# Side-chain swaps in a minibinder against a Dyella NTF2 family protein

The target is a nuclear transport factor 2 (NTF2) family protein from Dyella.

Target sequence: MKLRTLVLATALMGCLANACYAAEQDAHVMEPVHRFFDALGRQDRNDMLAVVAPAIDITSVQKNALHRLSIEKLADAIAAHRGGAIAEHIDDPVVHVDHDLAVVWAPYKFTIDGRVDHCGTDVLTLGKIKGRWLIIGISDNERKEPCQ

Starting binder, the first reference: GEEIVEELRKAVKKDNFAKAGEIYRFLLEQQELGGKGELSPEELKKVAKKVAKIFAEKAKKDPDSEFLYMFFFKPIGKVLTEEDQEDILKEVS

Modelled complex:
């Protein structure tokens, strides 16, 4: 093996190791996000709130206006809903992590009885607090089809 | 009937959506009982229209309450016709 080939192979292995660490960090950040949306689909108020910092608001941009809703009011509304099976499906989220702070860009489809009701993007901020990643902010928009 | 509507009005005014959901669930149960419950079908329809109007009025007056369409107004439609829903929305517009 020529020296140039060995140097290139070593550099490639270092890049792969960094990619593995990034993927592991992304997975740790995504765990509470997945739990939040799974709990939403189960309409489980307490499980939704268990992965969220206290007293945050969801800020939505819709129809050239800003809407704000406390996470507790959303969780109460989800738990009370009786109009069909609901789910929010996230697709190909993008995750950025800086030590104890993260942001997730999560395109979504919201379904009722398996049919798409609307789409959008969830933007979640997370903080690592006492060893746990918690959702500390949520912003979103809402649009009708087409979904990405 | 009017006691249920007044309880809901108070709950919605205070953003107590857990309580609003309990009242909404009660109405859905009455519909499933088909007139054998506490409310006749006529009473149920009258109450459901008033309840839907409360959600629509709140959602219109308070931008932060627009989610009420998704989780309360639209789903109450299992008790109301589409025409009834359209009439309510025109009335509060």
């Amino acid at each position: 093996m020529k020296l140039r080939t060995l140097v290139l192979a070593t550099a490639l292995m270092g890049c792969l190791a960094n990619a593995c660490y990034a993927a592991e960090q992304d997975a740790h950040v995504m765990e509470p996000v997945h739990r939040f949306f799974d709990a939403l689909g189960r309409q489980d108020r307490n499980d939704m709130l268990a992965v969220v910092a206290p007293a945050i608001d969801i800020t939505s941009v819709q129809k050239n206006a800003l809407h704000r809703l406390s996470i507790e009011k959303l969780a109460d509304a989800i738990a009370a809903h009786r109009g069909g099976a609901i789910a929010e499906h996230i697709d190909d989220p993008v995750v950025h992590v800086d030590h104890d702070l993260a942001v997730v860009w999560a395109p979504y489809k919201f379904t009722i009885d398996g049919r798409v009701d609307h789409c959008g993007t969830d933007v979640l901020t997370l903080g690592k607090i006492k060893g746990r990643w918690l959702i500390i902010g949520i912003s979103d928009n809402e649009r009708k089809e087409p979904c990405q | 009937g009017e006691e249920i509507v007044e309880e809901l009005r108070k709950a919605v005014k205070k953003d107590n959506f857990a309580k609003a959901g309990e009242i909404y669930r009660f109405l859905l149960e009455q519909q499933e009982l088909g007139g054998k419950g506490e409310l006749s079908p006529e009473e149920l329809k009258k109450v459901a229209k008033k309840v839907a109007k409360i959600f629509a009025e709140k959602a219109k007056k308070d931008p932060d309450s627009e989610f009420l369409y998704m989780f309360f107004f639209k789903p109450i439609g299992k008790v109301l016709t589409e025409e009834d829903q359209e009439d309510i929305l025109k009335e509060v517009s």

All structures here are computed, so every effect on binding is a prediction and not a measurement.

## Helix 2 and the charged contacts

How would Arg25Tyr + Pro63Leu change the binder's interaction with the target? It is predicted to weaken it greatly. In the reference, binder Arg25 rests against target Arg82 despite their like charges, and binder Pro63 makes a backbone hydrogen bond to target His67. The mutant has no reliable placement on the target, and either swap could be responsible.

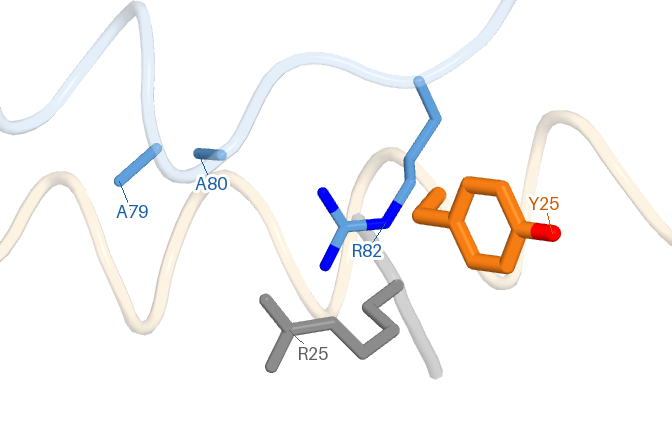
Arg25Tyr beside target Ala80 and Arg82, with the old side chain gray, the new one orange and target residues blue. In every panel, a dashed line is a polar contact in that particular model; the discussion ignores those that don't recur across predictions.

Does Glu66Lys raise, lower or preserve binding? It lowers predicted binding sharply. Glu66, on binder helix 4, forms a salt bridge with target Lys63. Lysine probably turns that attraction into repulsion, and no dependable complex emerges.

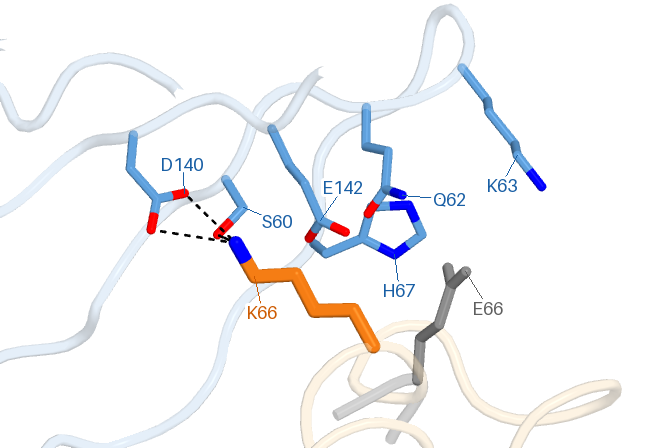
Glu66Lys near target Gln62, Lys63 and His67.

True or false: would Ala18His + Lys74His cost the binder some binding? True, and the predicted loss is large. Binder Ala18 has no steady partner, while binder Lys74 pairs with target Asp117. A mostly neutral histidine would replace that salt bridge poorly, though the mutant's own contacts are uncertain.

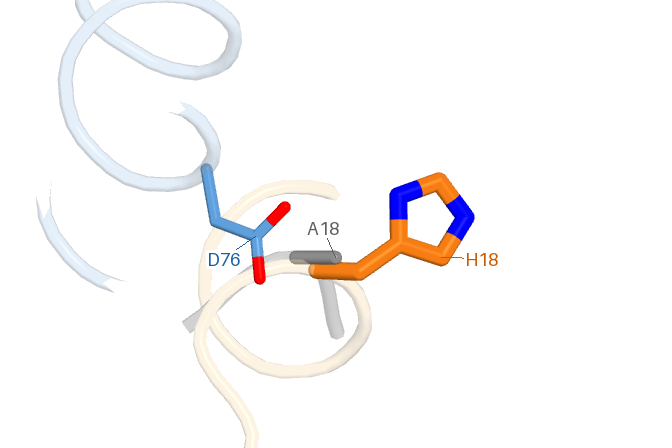
Ala18His near target Asp76, overlaid on the reference pose.

What is the expected effect of Ala18Trp + Arg25Tyr? It is expected to diminish binding severely. Both swaps put aromatic rings on binder helix 2, one replacing the arginine that lies against target Arg82. The rings may be hard to accommodate, but there is no trustworthy pose to show it.

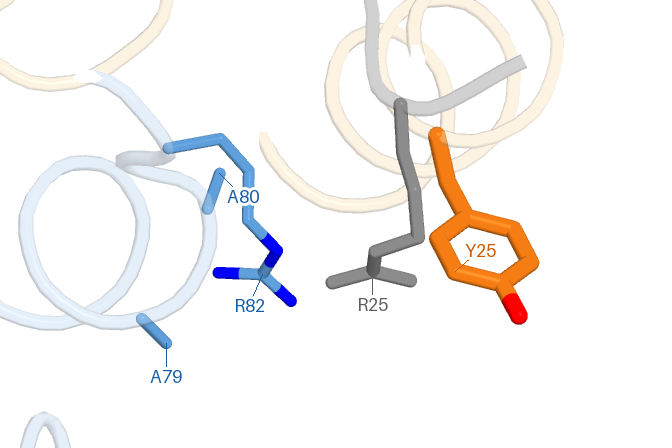
Arg25Tyr near target Ala80 and Arg82, overlaid on the reference pose.

Which binds more strongly, Asp15Glu + Asp64Asn or the reference? The reference is predicted to. In the binder's loops, Asp15 forms a salt bridge with target Lys73, and Asp64 hydrogen-bonds to the backbone of target Arg68. Lengthening one acid and neutralizing the other may disturb these links, though the mutant's placement is unclear.

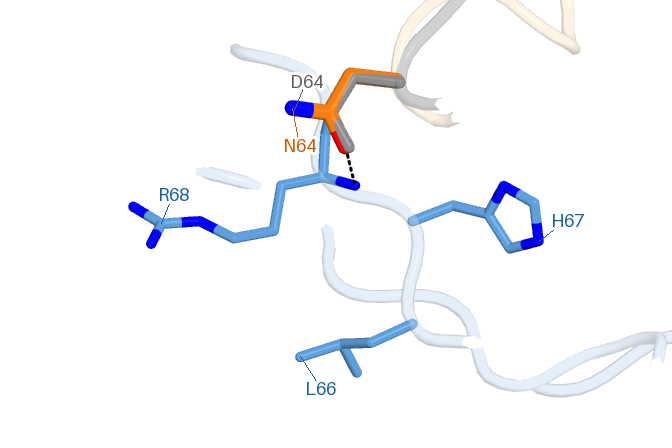
Asp64Asn beside target Leu66, His67 and Arg68.

## Around target His81 and Arg82

Would Phe71Leu count as an affinity-maturing swap? Yes, predicted affinity rises greatly, and this mutant becomes the reference. On binder helix 4, leucine touches the same target residues as phenylalanine, His81 and Phe110. Binder Phe67 now also reaches target Phe110 and binder Leu68 meets target Leu74, although binder Pro63 loses its hydrogen bond. The smaller side chain probably lets the helix settle more snugly into this hydrophobic patch.

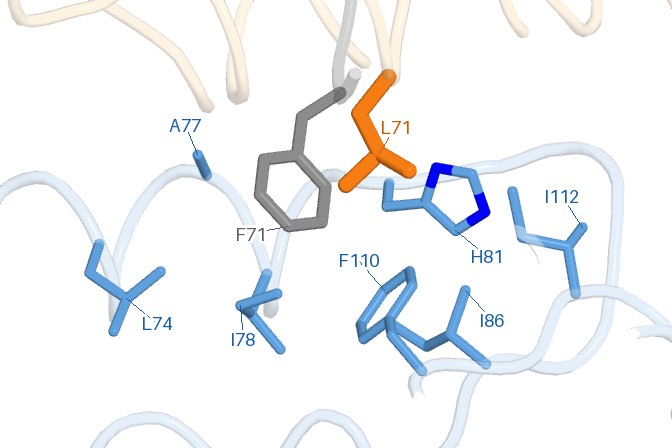
Phe71Leu among target Leu74, His81 and Phe110.

How would Tyr24Leu + Ser65Glu change the interaction? It is predicted to strengthen it, and both swaps join Leu71 in the reference. Binder Leu24 keeps contact with target Arg82 but gives up tyrosine's hydrogen bonds to target His81 and the Arg82 backbone. In the binder loop, Ser65 only grazes target Leu69, whereas Glu65 forms a salt bridge with target Lys73. Binder Phe67 also gains contact with target Leu74, while binder Asp15 packs less against Lys73. The new charge pair may help, but neither swap is tested alone.

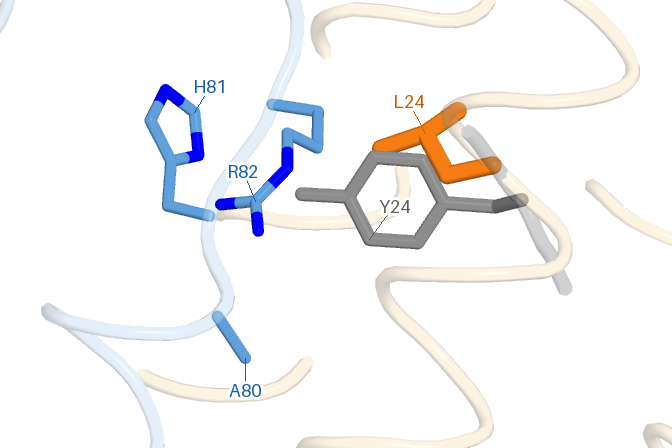
Tyr24Leu beside target Ala80, His81 and Arg82.

## The binder's acidic side chains

Does Glu66Lys raise, lower or preserve binding in this new reference? It again lowers predicted binding sharply. This time the model shows binder Lys66 close to target Lys63, with like charges replacing the salt bridge, which supports repulsion as the cause. Binder Pro75 also loses contact with target His81.

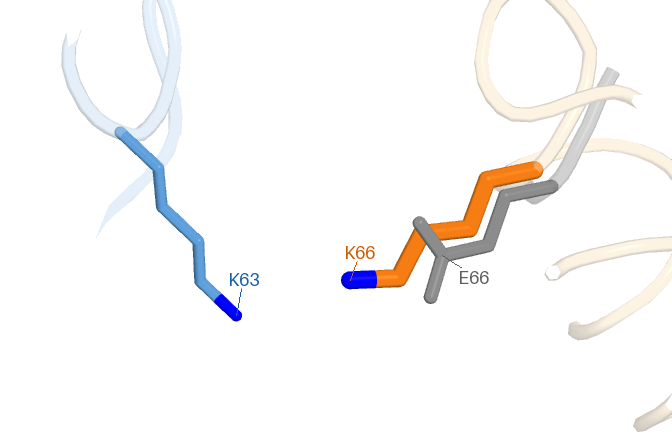
Glu66Lys next to target Lys63.

True or false: would Leu24Lys + Glu66Asp cost binding? True, modeled binding falls steeply, leaving no clear pose. Lysine puts a positive charge where binder Leu24 meets target Arg82. Aspartate keeps the charge of binder Glu66 but may be too short to reach target Lys63. Either could explain the loss.

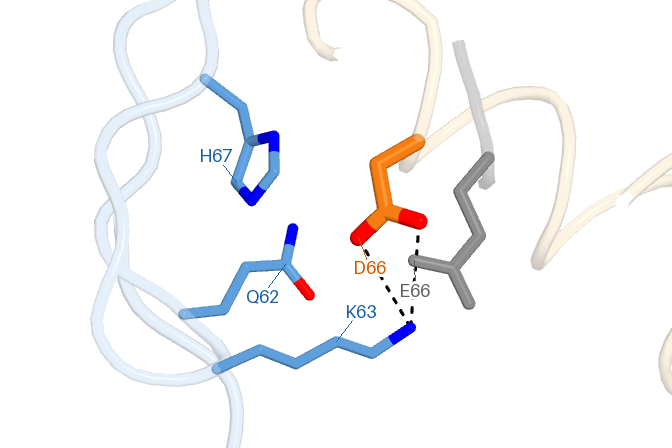
Glu66Asp near target Gln62, Lys63 and His67.

What should we expect from Gly21Arg + Glu65Ala? Binding is expected to diminish greatly. Binder Gly21 just brushes target Ala80 and Arg82, so arginine adds bulk and like charge there, while alanine cannot keep the salt bridge to target Lys73. Both explanations are tentative without a convincing bound structure.

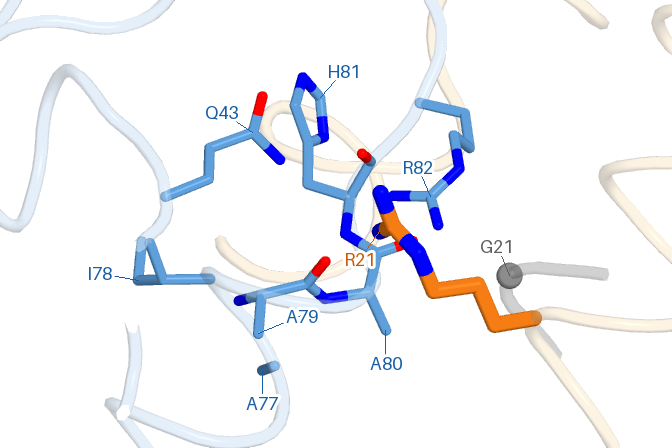
Gly21Arg near target Ala80, His81 and Arg82, overlaid on the reference pose.

Which ranks as the stronger binder, Asp87Glu or the reference? The reference, by a wide predicted margin. Asp87, on binder helix 5, has no consistent target contact, and the mutant cannot be placed reliably. The contacts do not explain this result.

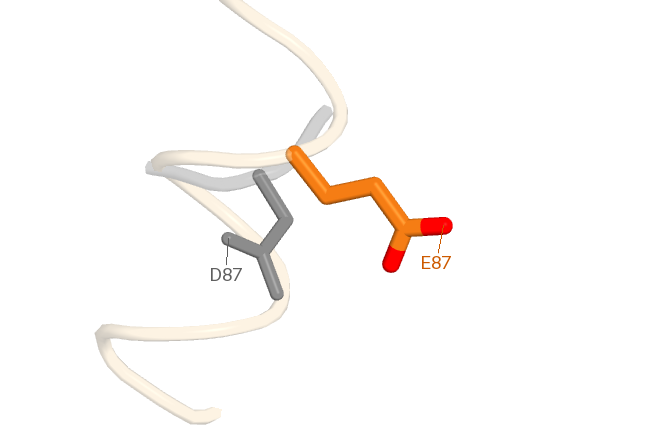
Asp87Glu overlaid on the reference pose, with no target residue close enough to draw.

## The binder's aromatic side chains

Would Phe17Met mature affinity? No, predicted affinity stays about flat, and the reference keeps Phe17. This helix 2 ring lies against target Lys73, Asp76 and Ala77. Methionine retains the last two, while binder Pro75 slips off target His81. A flexible hydrophobic chain seems able to do most of the ring's job.

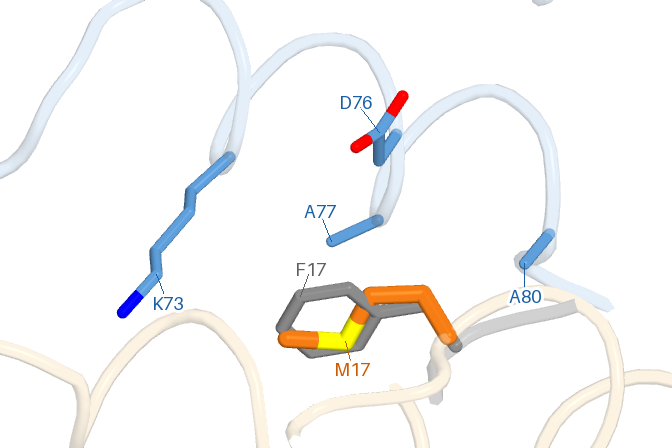
Phe17Met beside target Lys73, Asp76 and Ala77.

How would Gly21Met + Phe67Leu alter the interaction? It would weaken it markedly, according to the prediction. Binder Phe67 nestles against target Leu74, Phe110 and His118. Leucine may underfill that space, or binder Met21 may crowd target Ala80 and Arg82. The mutant's pose is too uncertain to decide.

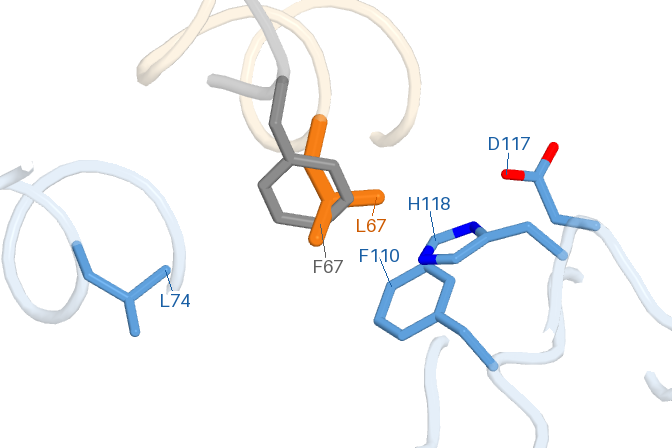
Phe67Leu near target Leu74, Phe110 and His118, overlaid on the reference pose.

Does Asp15Leu + Phe72Trp raise, lower or preserve binding? It lowers computed binding a great deal. Binder Leu15 only skims target Lys73, so that salt bridge is gone. Binder Trp72 still touches target Ala77 and Ala80, but other contacts shift: binder Leu28 moves from target Arg82 to Gly83, and binder Asp64 and Pro75 stop packing against target His67 and His81, respectively. The lost charge, the larger ring or both may be to blame.

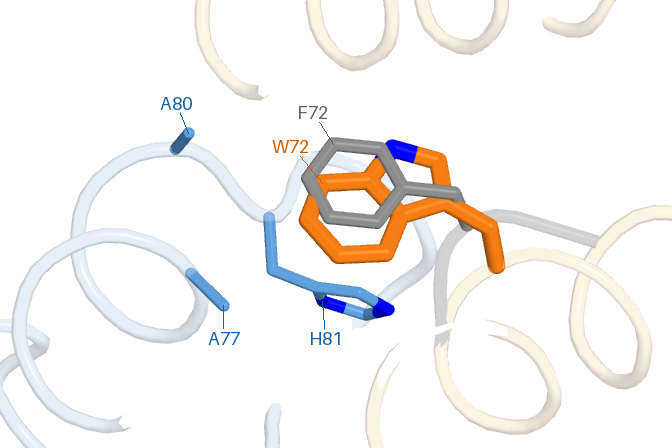
Phe72Trp beside target Ala77, Ala80 and His81.

## Helix 4 and the loop leading into it

True or false: would Pro75Asn give up some binding? True, predicted binding drops. Binder Pro75 lies against target His81, Arg82 and Gly83. Asparagine adds hydrogen bonds to His81 and the Arg82 backbone, but it leaves Gly83, and binder Leu71 loses its backbone hydrogen bond to His81. The new bonds may not repay those losses and the cost of stripping water from an amide.

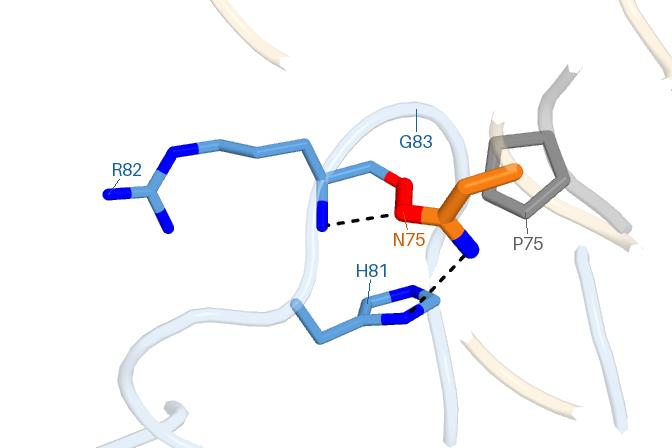
Pro75Asn beside target His81, Arg82 and Gly83.

What effect is expected from Glu66Tyr + Leu68Glu? It is expected to diminish binding heavily, with no well-defined complex. Tyrosine cannot form the salt bridge to target Lys63. Binder Leu68 sits among target Leu69, Lys73, Leu74 and Ala77, a largely nonpolar setting that probably suits glutamate poorly.

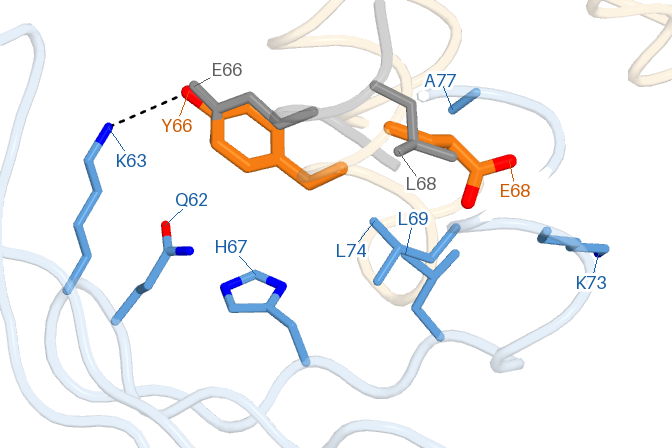
Glu66Tyr + Leu68Glu near target Lys63, Leu69, Lys73 and Leu74.

Which binds more strongly, Glu65His + Pro75Gly or the reference? The mutant is predicted to, and it becomes the reference. Binder His65 rests on target Lys73 in place of the salt bridge, and binder Gly75 only brushes target His81, Arg82 and Gly83. Binder Lys78 gains contact with target Gly83, while binder Arg25 leaves target Arg82 and binder Asp64 leaves target His67. Glycine may allow a fit that proline and asparagine do not, but the gain cannot be assigned to either swap.

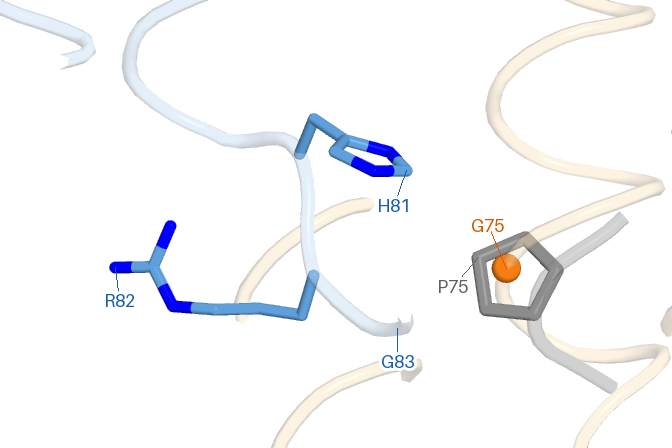
Pro75Gly beside target His81, Arg82 and Gly83.

## What this target wants from a binder

The best design carries Tyr24Leu + Ser65His + Phe71Leu + Pro75Gly and is predicted to bind far better than the start.

Its sequence: GEEIVEELRKAVKKDNFAKAGEILRFLLEQQELGGKGELSPEELKKVAKKVAKIFAEKAKKDPDHEFLYMLFFKGIGKVLTEEDQEDILKEVS

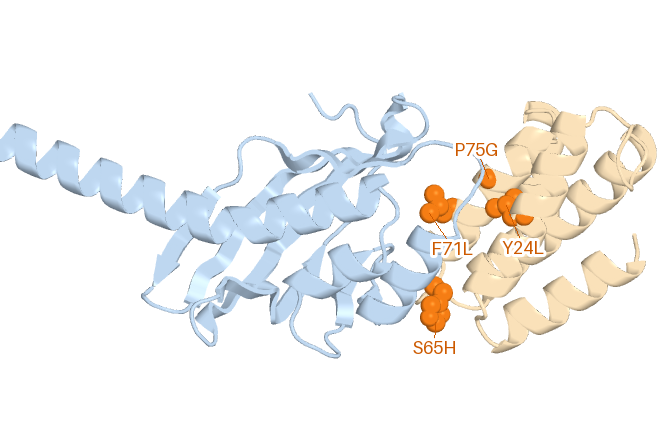
The whole final complex, with the target pale blue, the binder pale orange and side chains that differ from the start as orange spheres.

The predictions favor a hydrophobic face on binder helix 4: Phe67 against target Phe110 and His118, Leu68 against target Leu69, Leu74 and Ala77, Leu71 against target His81 and Phe110, and Phe72 against target Ala77, Ala80 and His81. Size appears to matter, since leucine for phenylalanine at 71 is the only gain traced to a single swap.

Around that face, they favor complementary charges, above all binder Glu66 opposite target Lys63. The best design also pairs binder Lys74 and Lys78 with target Asp117 and Asp113, and holds the target Arg68 backbone with binder Asp64. Binder position 17 accepts phenylalanine or methionine, while Leu24, His65 and Gly75 have support only from paired swaps.

The clearest things to avoid in the binder are lysine at 66 and asparagine at 75. Paired swaps also suggest caution with bulk at 18 and 21, tyrosine at 25, positive charge near target Arg82 and an acid at 68.